Engineer: An aspartate on a target loop is surrounded by an arginine, a tryptophan and a tyrosine from our antibody Fv. The target is a 2'-5' RNA ligase family protein from Anaerolineales: MHGIVTVLTEPHYERVAQLWRALKRQFGVGSPRATAVPHFSYHISPEYDLDALKQVLLETAVSTPPFTGKTTGIGIFPGDEPVVYIPVARTPELQALHNNLWPRLQRIAQGSAPESNYYATSNWFPHITLGHSDINADNLGPIITWLNGQSLTWEIQVNNLTLLHDKGDGSPHSPLHRAELQG

The starting Fv, numbered sequentially along each chain, is: VH: QVQLVQSGAEVKKPGSSVKVSCKASGGSSSSRRIGWVRQAPGQGLEWVGSVSPSWGTANYARKFQGRVTITADKSSNIAYMELTSLRFEDTAVYYCARYEYRYNPFYPGGIGPRMAVWGQGTTVTVSS VL: QSALTQPPSASGSPGQSVTISCTGTYNDPEVVDYASWYQQHAGKVPKLMIFEVSKRPSGVPDRFSGSKSGNTASLTVSGLQAEDEADYYCSSSNDDTNTVVFGGGTKLTVL

The two are predicted to dock like this:
Amino acid sequence: MHGIVTVLTEPHYERVAQLWRALKRQFGVGSPRATAVPHFSYHISPEYDLDALKQVLLETAVSTPPFTGKTTGIGIFPGDEPVVYIPVARTPELQALHNNLWPRLQRIAQGSAPESNYYATSNWFPHITLGHSDINADNLGPIITWLNGQSLTWEIQVNNLTLLHDKGDGSPHSPLHRAELQG
Amino acid sequence: QVQLVQSGAEVKKPGSSVKVSCKASGGSSSSRRIGWVRQAPGQGLEWVGSVSPSWGTANYARKFQGRVTITADKSSNIAYMELTSLRFEDTAVYYCARYEYRYNPFYPGGIGPRMAVWGQGTTVTVSS
Amino acid sequence: QSALTQPPSASGSPGQSVTISCTGTYNDPEVVDYASWYQQHAGKVPKLMIFEVSKRPSGVPDRFSGSKSGNTASLTVSGLQAEDEADYYCSSSNDDTNTVVFGGGTKLTVL
């Protein structure tokens, strides 16, 4: 499953990487892997028409200046296997970017993936994942208590649209193509 | 590879209770949810309920609420289903099954569980 | 009575395709969004064949396929073989109550 994302810039890129290492060391949460790329996502798909994708990202990037986004603390997707994340606020600029980008990406997405509907405009819940798979009844409470002591409300730079490519072999997703927002 | 081994067959009188066990072994030590499904002779599959050993939460089909209790001992990897006030209609094979989830980093609340690993079944016969 | 309706039987000749339907109620159109399908041979435990509407577990042949349209999930068995003769159950979950339901089952006969 590939994703169209914004990769975090410094200092927040390293800050998330530090959080991932601390969660692994202190609570045994090893997903995402420490070598993963800190990001939040606009769209996912099993495949894309790559030439068309590069054109969509270029066209979007040349019409969108970089802007400031905001994170809003701590969130949980509940269930038997919870996910802990940093929510990204849907500010007017971020929502406008997604409104422009989603329908164009959906037209060039290839393969059937019901999961892509989570990124549709009415469902979109942008977030930076801190932990998944290894979070359970024993460690969720301690994880949230520890995170409450961390600084997780940031002004972040939204300056890129990046294809994170999934090789399908269990390795971390890697940047394959990046477009800089220019305006 | 996870295996589920259930307790042996039971013959019970109407009005009594039965407690069936399901021991998980092998594979990862994951405390995944255990579901219970029954099948009366010549009938289809019927979901009874489930328990999460990790969270201690149980859920029951409406039909069985008030008569069924499903528990788990996380330390022994054994789940139990107890059905009380037995009726002739409770005669069935009772299966346990281990849930598997697919991680969805984007929206985990919409992905339904699936029962991929099944126990051998426990025959419960209710007769006078 | 089940919230998932299946035909009680289906049949086909070897090499043909057979489709088994599983229809939810009007009042719960999401019932089939994550449908699963189980195969059960006589005297055997159920085996998961399809999950999340269309996905196959490892080891399940690709002649078993799943789909949905509206409030109906479908299991299609192509290239029908004698060993496909079994009972087939659809299943779905209710995320609000964290409960599961099965359809009534379909007996597939290979002629």

What holds them together?

Analyst: That aspartate, Asp80, and neighboring target loops meet heavy-chain CDR-H1, CDR-H2 and the start of CDR-H3. The rest of CDR-H3 reaches the target's Phe77, Tyr118 and Tyr119. All structures and changes in binding here are predictions, not measurements.

Engineer: What does heavy-chain R33H+F106Y+G110I do?

Analyst: It ranks lower than the start, which remains the incumbent. Arg33 forms a salt bridge with target Asp80, Phe106 packs against target Ile44 and Tyr119, and Gly110 grazes target Tyr118. Mostly neutral histidine could weaken the bridge, but the candidate has no reliable pose to check.

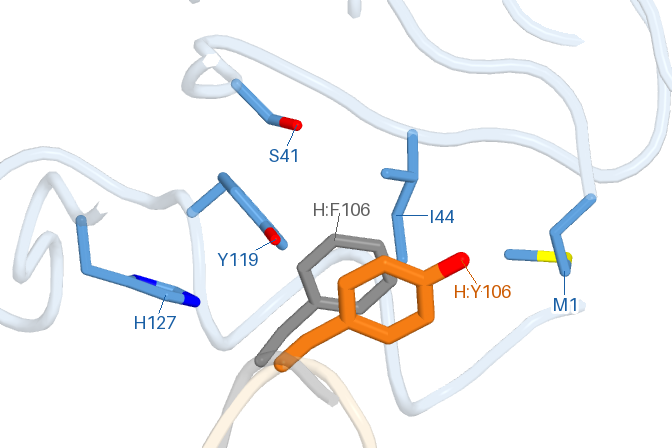
Heavy-chain F106Y near Ile44 and Tyr119, with the old side chain gray, the new orange and target residues blue. Throughout, dashed lines are the polar contacts of just the one model drawn; the discussion ignores those that don't recur across predictions.

Engineer: And heavy-chain S52G+Y103F with light-chain Y34F?

Analyst: That is expected to hurt. Heavy-chain Ser52 brushes target Asp80, and Tyr103 lies against target Val83 and His132. Light-chain Tyr34 hydrogen-bonds to target Tyr118, which phenylalanine's side chain cannot do. The new contacts are uncertain, so that explanation is tentative.

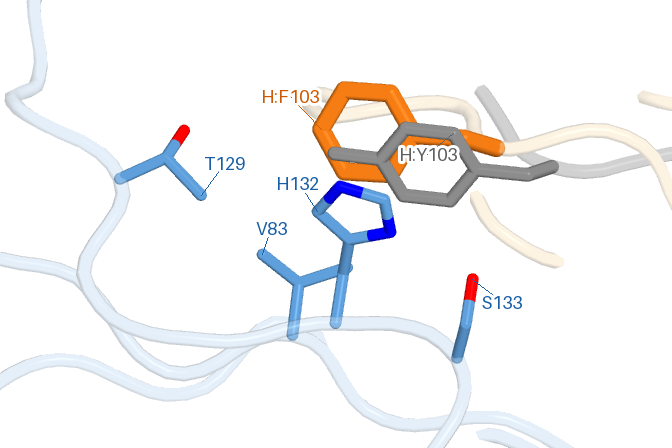
Heavy-chain Y103F beside target Val83 and His132.

Engineer: How about heavy-chain S30G+Y103K+N104S?

Analyst: Its rank is essentially unchanged, so the incumbent stays. Lys103 gives up tyrosine's packing and only grazes target Ser133. Ser104 keeps a light touch on target Val83, and position 30 makes no steady contact. Heavy-chain Ser54 also loses its hydrogen bond to target Ala137's backbone, so these contacts look dispensable.

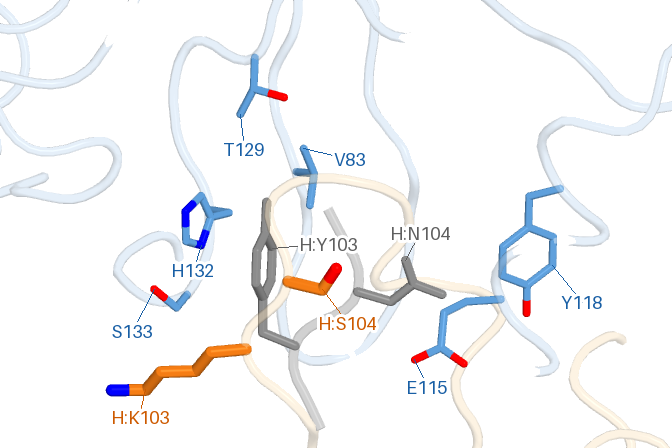
Heavy-chain Y103K+N104S near target Val83, His132 and Ser133.

Engineer: What about heavy-chain W55N+Y107W?

Analyst: It is a poorer predicted binder. Trp55 hydrogen-bonds to target Asp80's backbone and packs across Asp80, Pro82, Asn136, Ala137 and Leu140, while heavy-chain Tyr107 rests on target Tyr118. Asparagine is probably too small to replace the indole, though an unresolved pose and a second swap leave doubt.

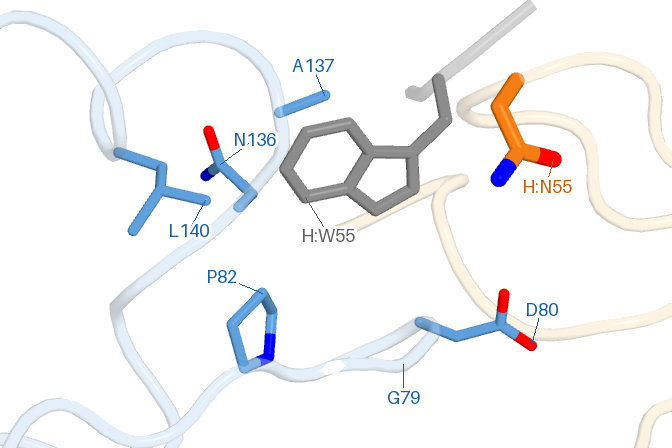
Heavy-chain W55N among target Asp80, Pro82, Ala137 and Leu140.

Engineer: Heavy-chain S52R+Y101P+F106L?

Analyst: This ranks far lower. Tyr101 hydrogen-bonds to target Asp80 and packs against it and Glu81. Proline would remove that ring and constrain the backbone, Arg52 adds bulk, and Leu106 offers less surface than phenylalanine. No dependable pose distinguishes these possible causes.

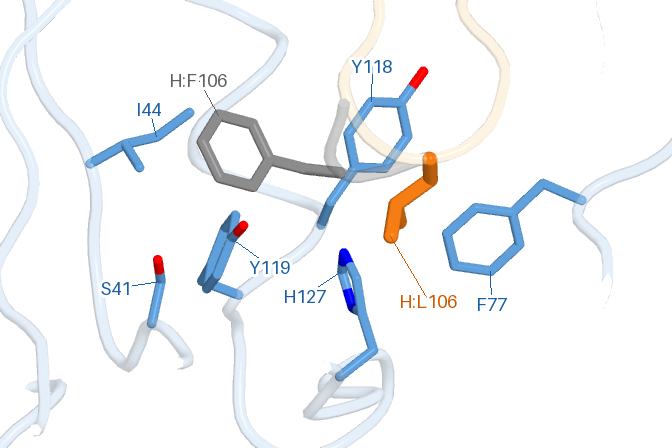
Heavy-chain F106L, overlaid on the earlier pose, near target Ile44 and Tyr119.

Engineer: What happens with heavy-chain Y101F+Y107L?

Analyst: Predicted binding holds about level, and neither swap is kept. Phe101 loses the hydrogen bond but still packs against target Asp80 and Glu81, suggesting the ring matters more than the hydroxyl. Leu107 retains contact with target Tyr118 and adds Glu115.

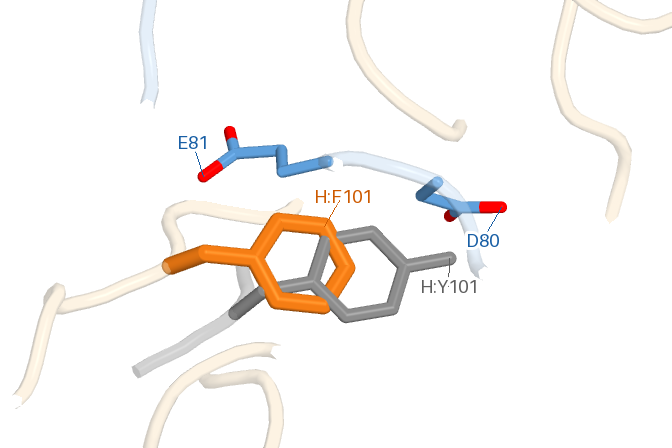
Heavy-chain Y101F against target Asp80 and Glu81.

Engineer: And heavy-chain S52G+S54R, in CDR-H2?

Analyst: The pair is predicted to destabilize the complex. Ser52 sits by target Asp80, and Ser54 bonds to target Ala137's backbone. An earlier candidate loses that bond harmlessly, so arginine's bulk or glycine's flexibility may matter more. The modelled placement is too uncertain to tell.

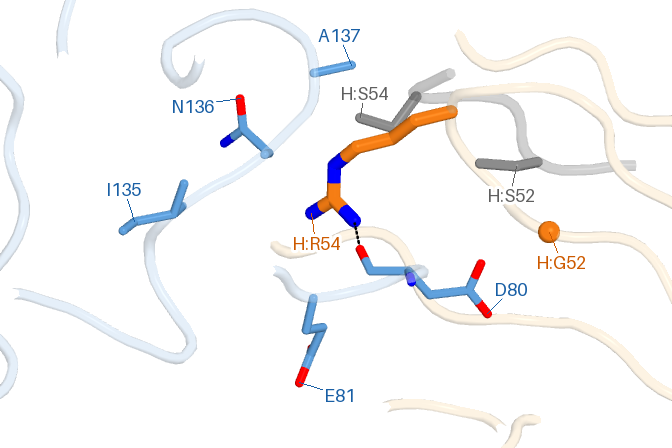
Heavy-chain S52G+S54R near target Asp80 and Ala137.

Engineer: How does heavy-chain S52R+F106L+P108A fare?

Analyst: It is a much poorer predicted binder, with no convincing pose. Pro108 packs on target Phe77, and alanine offers less surface and rigidity. But S52R+F106L also appears in the earlier steep drop, so Ala108 need not be responsible.

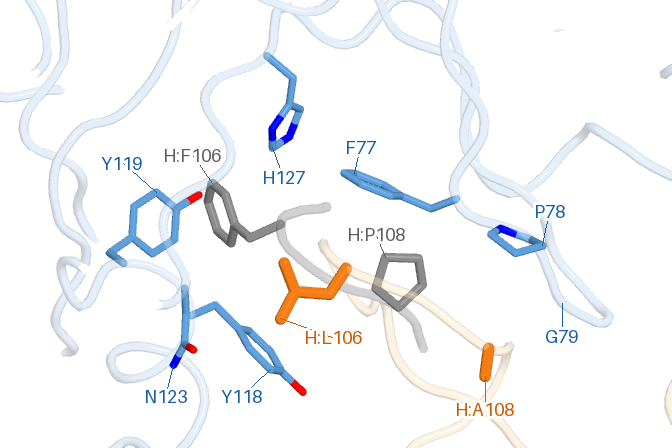
Heavy-chain F106L+P108A, overlaid on the earlier pose, near target Phe77 and Tyr119.

Engineer: What of heavy-chain S52D+P105F+F106K?

Analyst: It is expected to hurt badly. Pro105's backbone hydrogen-bonds to target His127 in the incumbent, but the new contacts cannot be established. Plausibly, Asp52 repels target Asp80, and Lys106 brings charge against the nonpolar target Ile44.

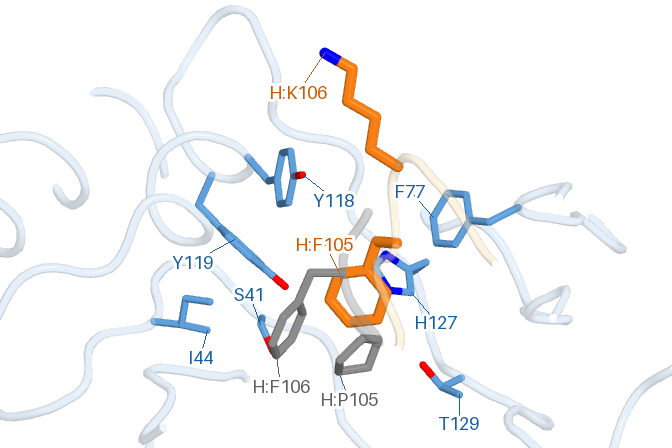
Heavy-chain P105F+F106K, overlaid on the earlier pose, near target Ile44, Tyr119 and His127.

Engineer: Heavy-chain Y103R with light-chain S93A?

Analyst: The ranking hardly moves, so the incumbent stands. Like lysine, heavy-chain Arg103 trades packing on target Val83 and His132 for a brush with Ser133, again suggesting that the ring is optional. Light-chain position 93 makes no steady contact either way.

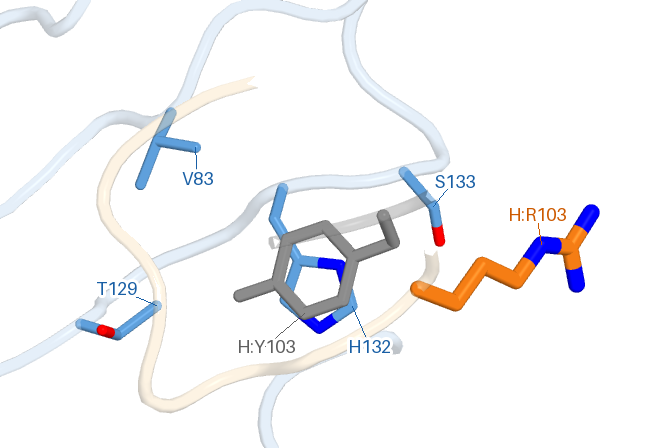
Heavy-chain Y103R near target Val83, His132 and Ser133.

Engineer: And heavy-chain W55E+Y103F?

Analyst: This is predicted to destabilize the complex severely. Phe103 only drops a hydroxyl near target His132, whereas Glu55 replaces the broadly packed indole with negative charge where target Asp80 lies close. That makes Glu55 the likelier cause, although no trustworthy pose confirms it.

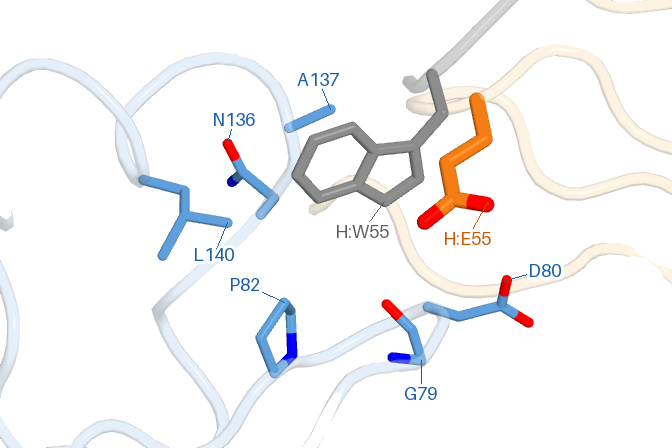
Heavy-chain W55E beside target Asp80, Pro82 and Leu140.

Engineer: What does heavy-chain Y103W+P108F give?

Analyst: A lower rank. Both swaps enlarge residues already touching the target, Tyr103 at target Val83 and His132, and Pro108 at target Phe77. Crowding is possible, but the candidate's position is poorly defined.

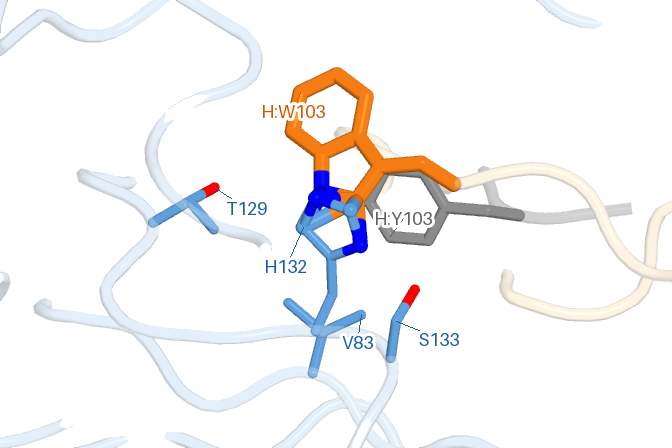
Heavy-chain Y103W near target Val83 and His132.

Engineer: How about heavy-chain G110W+I111T?

Analyst: It is expected neither to help nor to hurt, and is not kept. Gly110 skims target Tyr118, while Trp110 finds no steady partner, and position 111 has none before or after. The extra bulk apparently misses the target.

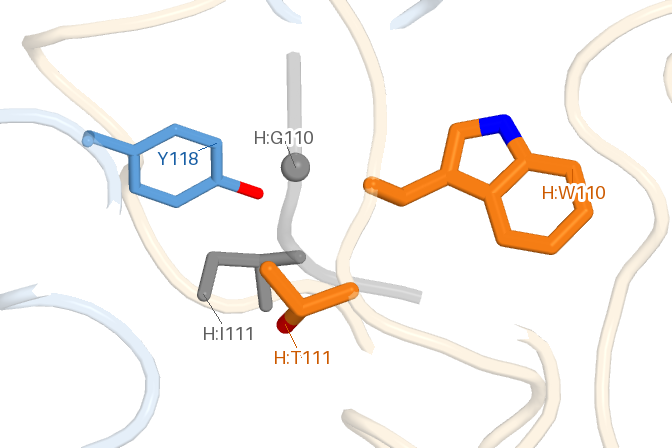
Heavy-chain G110W+I111T and target Tyr118, with the old binder overlaid on the new pose.

Engineer: And heavy-chain Y107W with light-chain N98F?

Analyst: This is a better predicted binder and becomes the incumbent. Heavy-chain Trp107 keeps target Tyr118 and extends to Phe77 and Pro78. In light-chain CDR-L3, Phe98 packs against target Asp80, where asparagine has no steady contact. Either ring could supply the gain by burying more surface. It also strengthens the suspicion that W55N explains the earlier loss with Y107W.

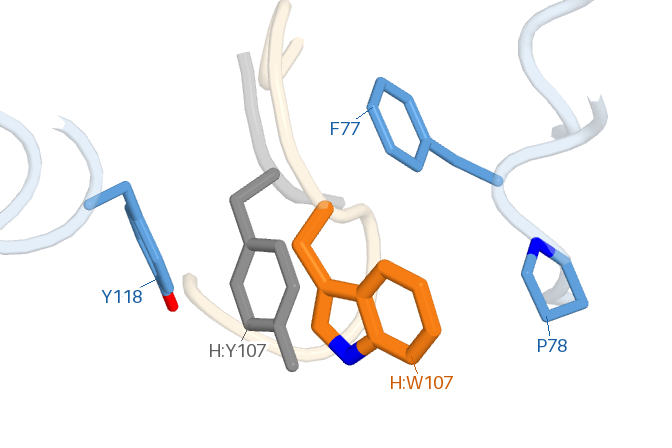
Heavy-chain Y107W against target Phe77, Pro78 and Tyr118.

Engineer: From there, what about heavy-chain R32F+Y103L+G110P?

Analyst: It ranks far below the new incumbent. Phe32 cannot keep arginine's salt bridge to target Glu81, Leu103 replaces a ring on target His132, and Pro110 stiffens the loop near target Tyr118. Since positions 103 and 110 tolerate some other swaps, the lost charge is suspect, but the binding geometry is unresolved.

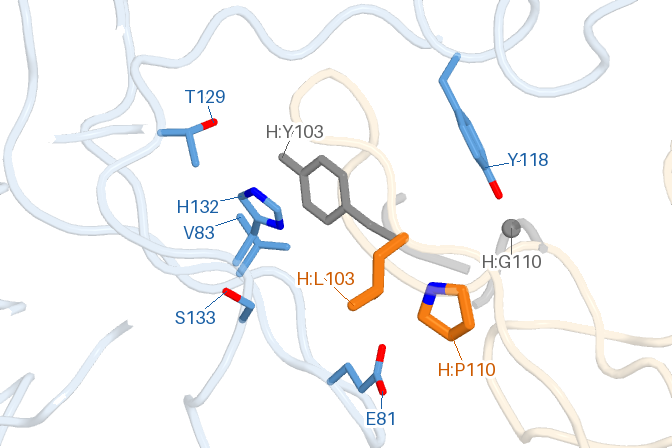
Heavy-chain Y103L+G110P near target Val83, Tyr118 and His132.

Engineer: Heavy-chain S52R+F106Y+W107Y?

Analyst: Predicted binding is much poorer, and no pose is credible. Phe106 packs on target Ile44, Tyr118 and Tyr119, where a hydroxyl may fit badly, and Tyr107 shrinks the ring spanning target Phe77, Pro78 and Tyr118. Every S52R candidate so far falls steeply, but each also changes Phe106.

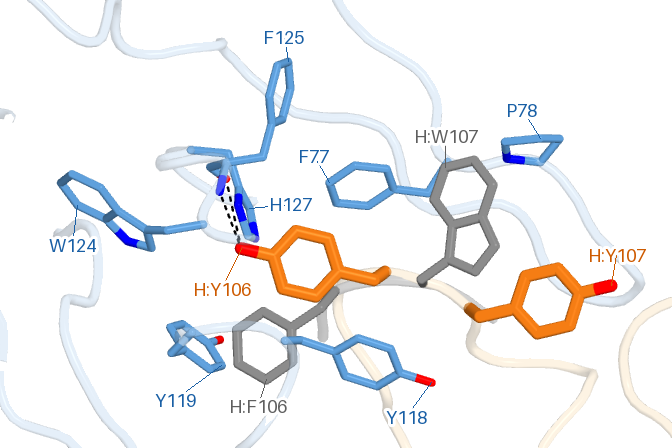
Heavy-chain F106Y+W107Y near target Phe77, Tyr118 and Tyr119.

Engineer: And heavy-chain P105I+W107Y+G110P?

Analyst: It ranks far higher and becomes the incumbent. Ile105 exchanges proline's backbone bond to target His127 for packing on Asp166 and His173. Tyr107 leaves target Phe77 and Pro78 to rest on Glu115 and Tyr118. Pro110 has no steady contact, though it may shape the loop.

Elsewhere, heavy-chain Tyr101 leaves target Asp80 and hydrogen-bonds to Glu81, heavy-chain Pro108 gains target Tyr118, and light-chain Tyr34 bonds to target Glu115's backbone. This suggests that CDR-H3 settles differently, with no single swap shown to be responsible.

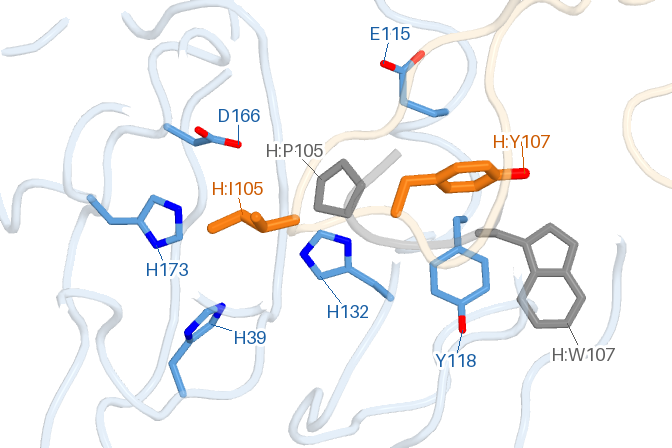
Heavy-chain P105I+W107Y near target Glu115, Tyr118, Asp166 and His173, with the old binder overlaid on the new pose.

Engineer: Which design is best overall?

Analyst: That one, carrying heavy-chain P105I+G110P and light-chain N98F, with heavy-chain Tyr107 restored. It ranks far above the start, and its predicted interface is moderately confident: VH: QVQLVQSGAEVKKPGSSVKVSCKASGGSSSSRRIGWVRQAPGQGLEWVGSVSPSWGTANYARKFQGRVTITADKSSNIAYMELTSLRFEDTAVYYCARYEYRYNIFYPGPIGPRMAVWGQGTTVTVSS VL: QSALTQPPSASGSPGQSVTISCTGTYNDPEVVDYASWYQQHAGKVPKLMIFEVSKRPSGVPDRFSGSKSGNTASLTVSGLQAEDEADYYCSSSNDDTFTVVFGGGTKLTVL

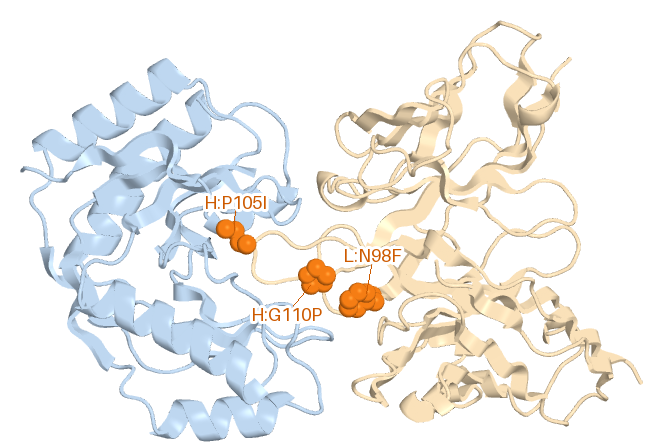
The final complex, with the target pale blue, the binder pale orange and side chains that differ from the start as orange spheres.

Engineer: So what does this target want from a binder?

Analyst: The predictions favor positive charges facing its acidic residues: heavy-chain Arg33 at target Asp80, Lys74 at target Asp138 and Arg102 at target Glu115. That glutamate also takes hydrogen bonds from heavy-chain Asn104 and light-chain Tyr34. Around the target's Asp80 loop, they favor rings: heavy-chain Trp55, an aromatic at heavy-chain 101 and light-chain Phe98.

In heavy-chain CDR-H3, they favor nonpolar packing: Ile105 at target Asp166 and His173, Phe106 at target Met1, His2, Gly3 and Ile44, and Pro108 at target Phe77 and Tyr118. Position 107 accepts tyrosine, tryptophan or leucine against target Tyr118, and position 103 tolerates long basic side chains.

They argue against replacing heavy-chain Ser52, Trp55, Phe106 or Pro108, stripping the CDR-H1 arginines, or placing acids beside target Asp80. Those cautions all come from combined swaps, so each remains an inference.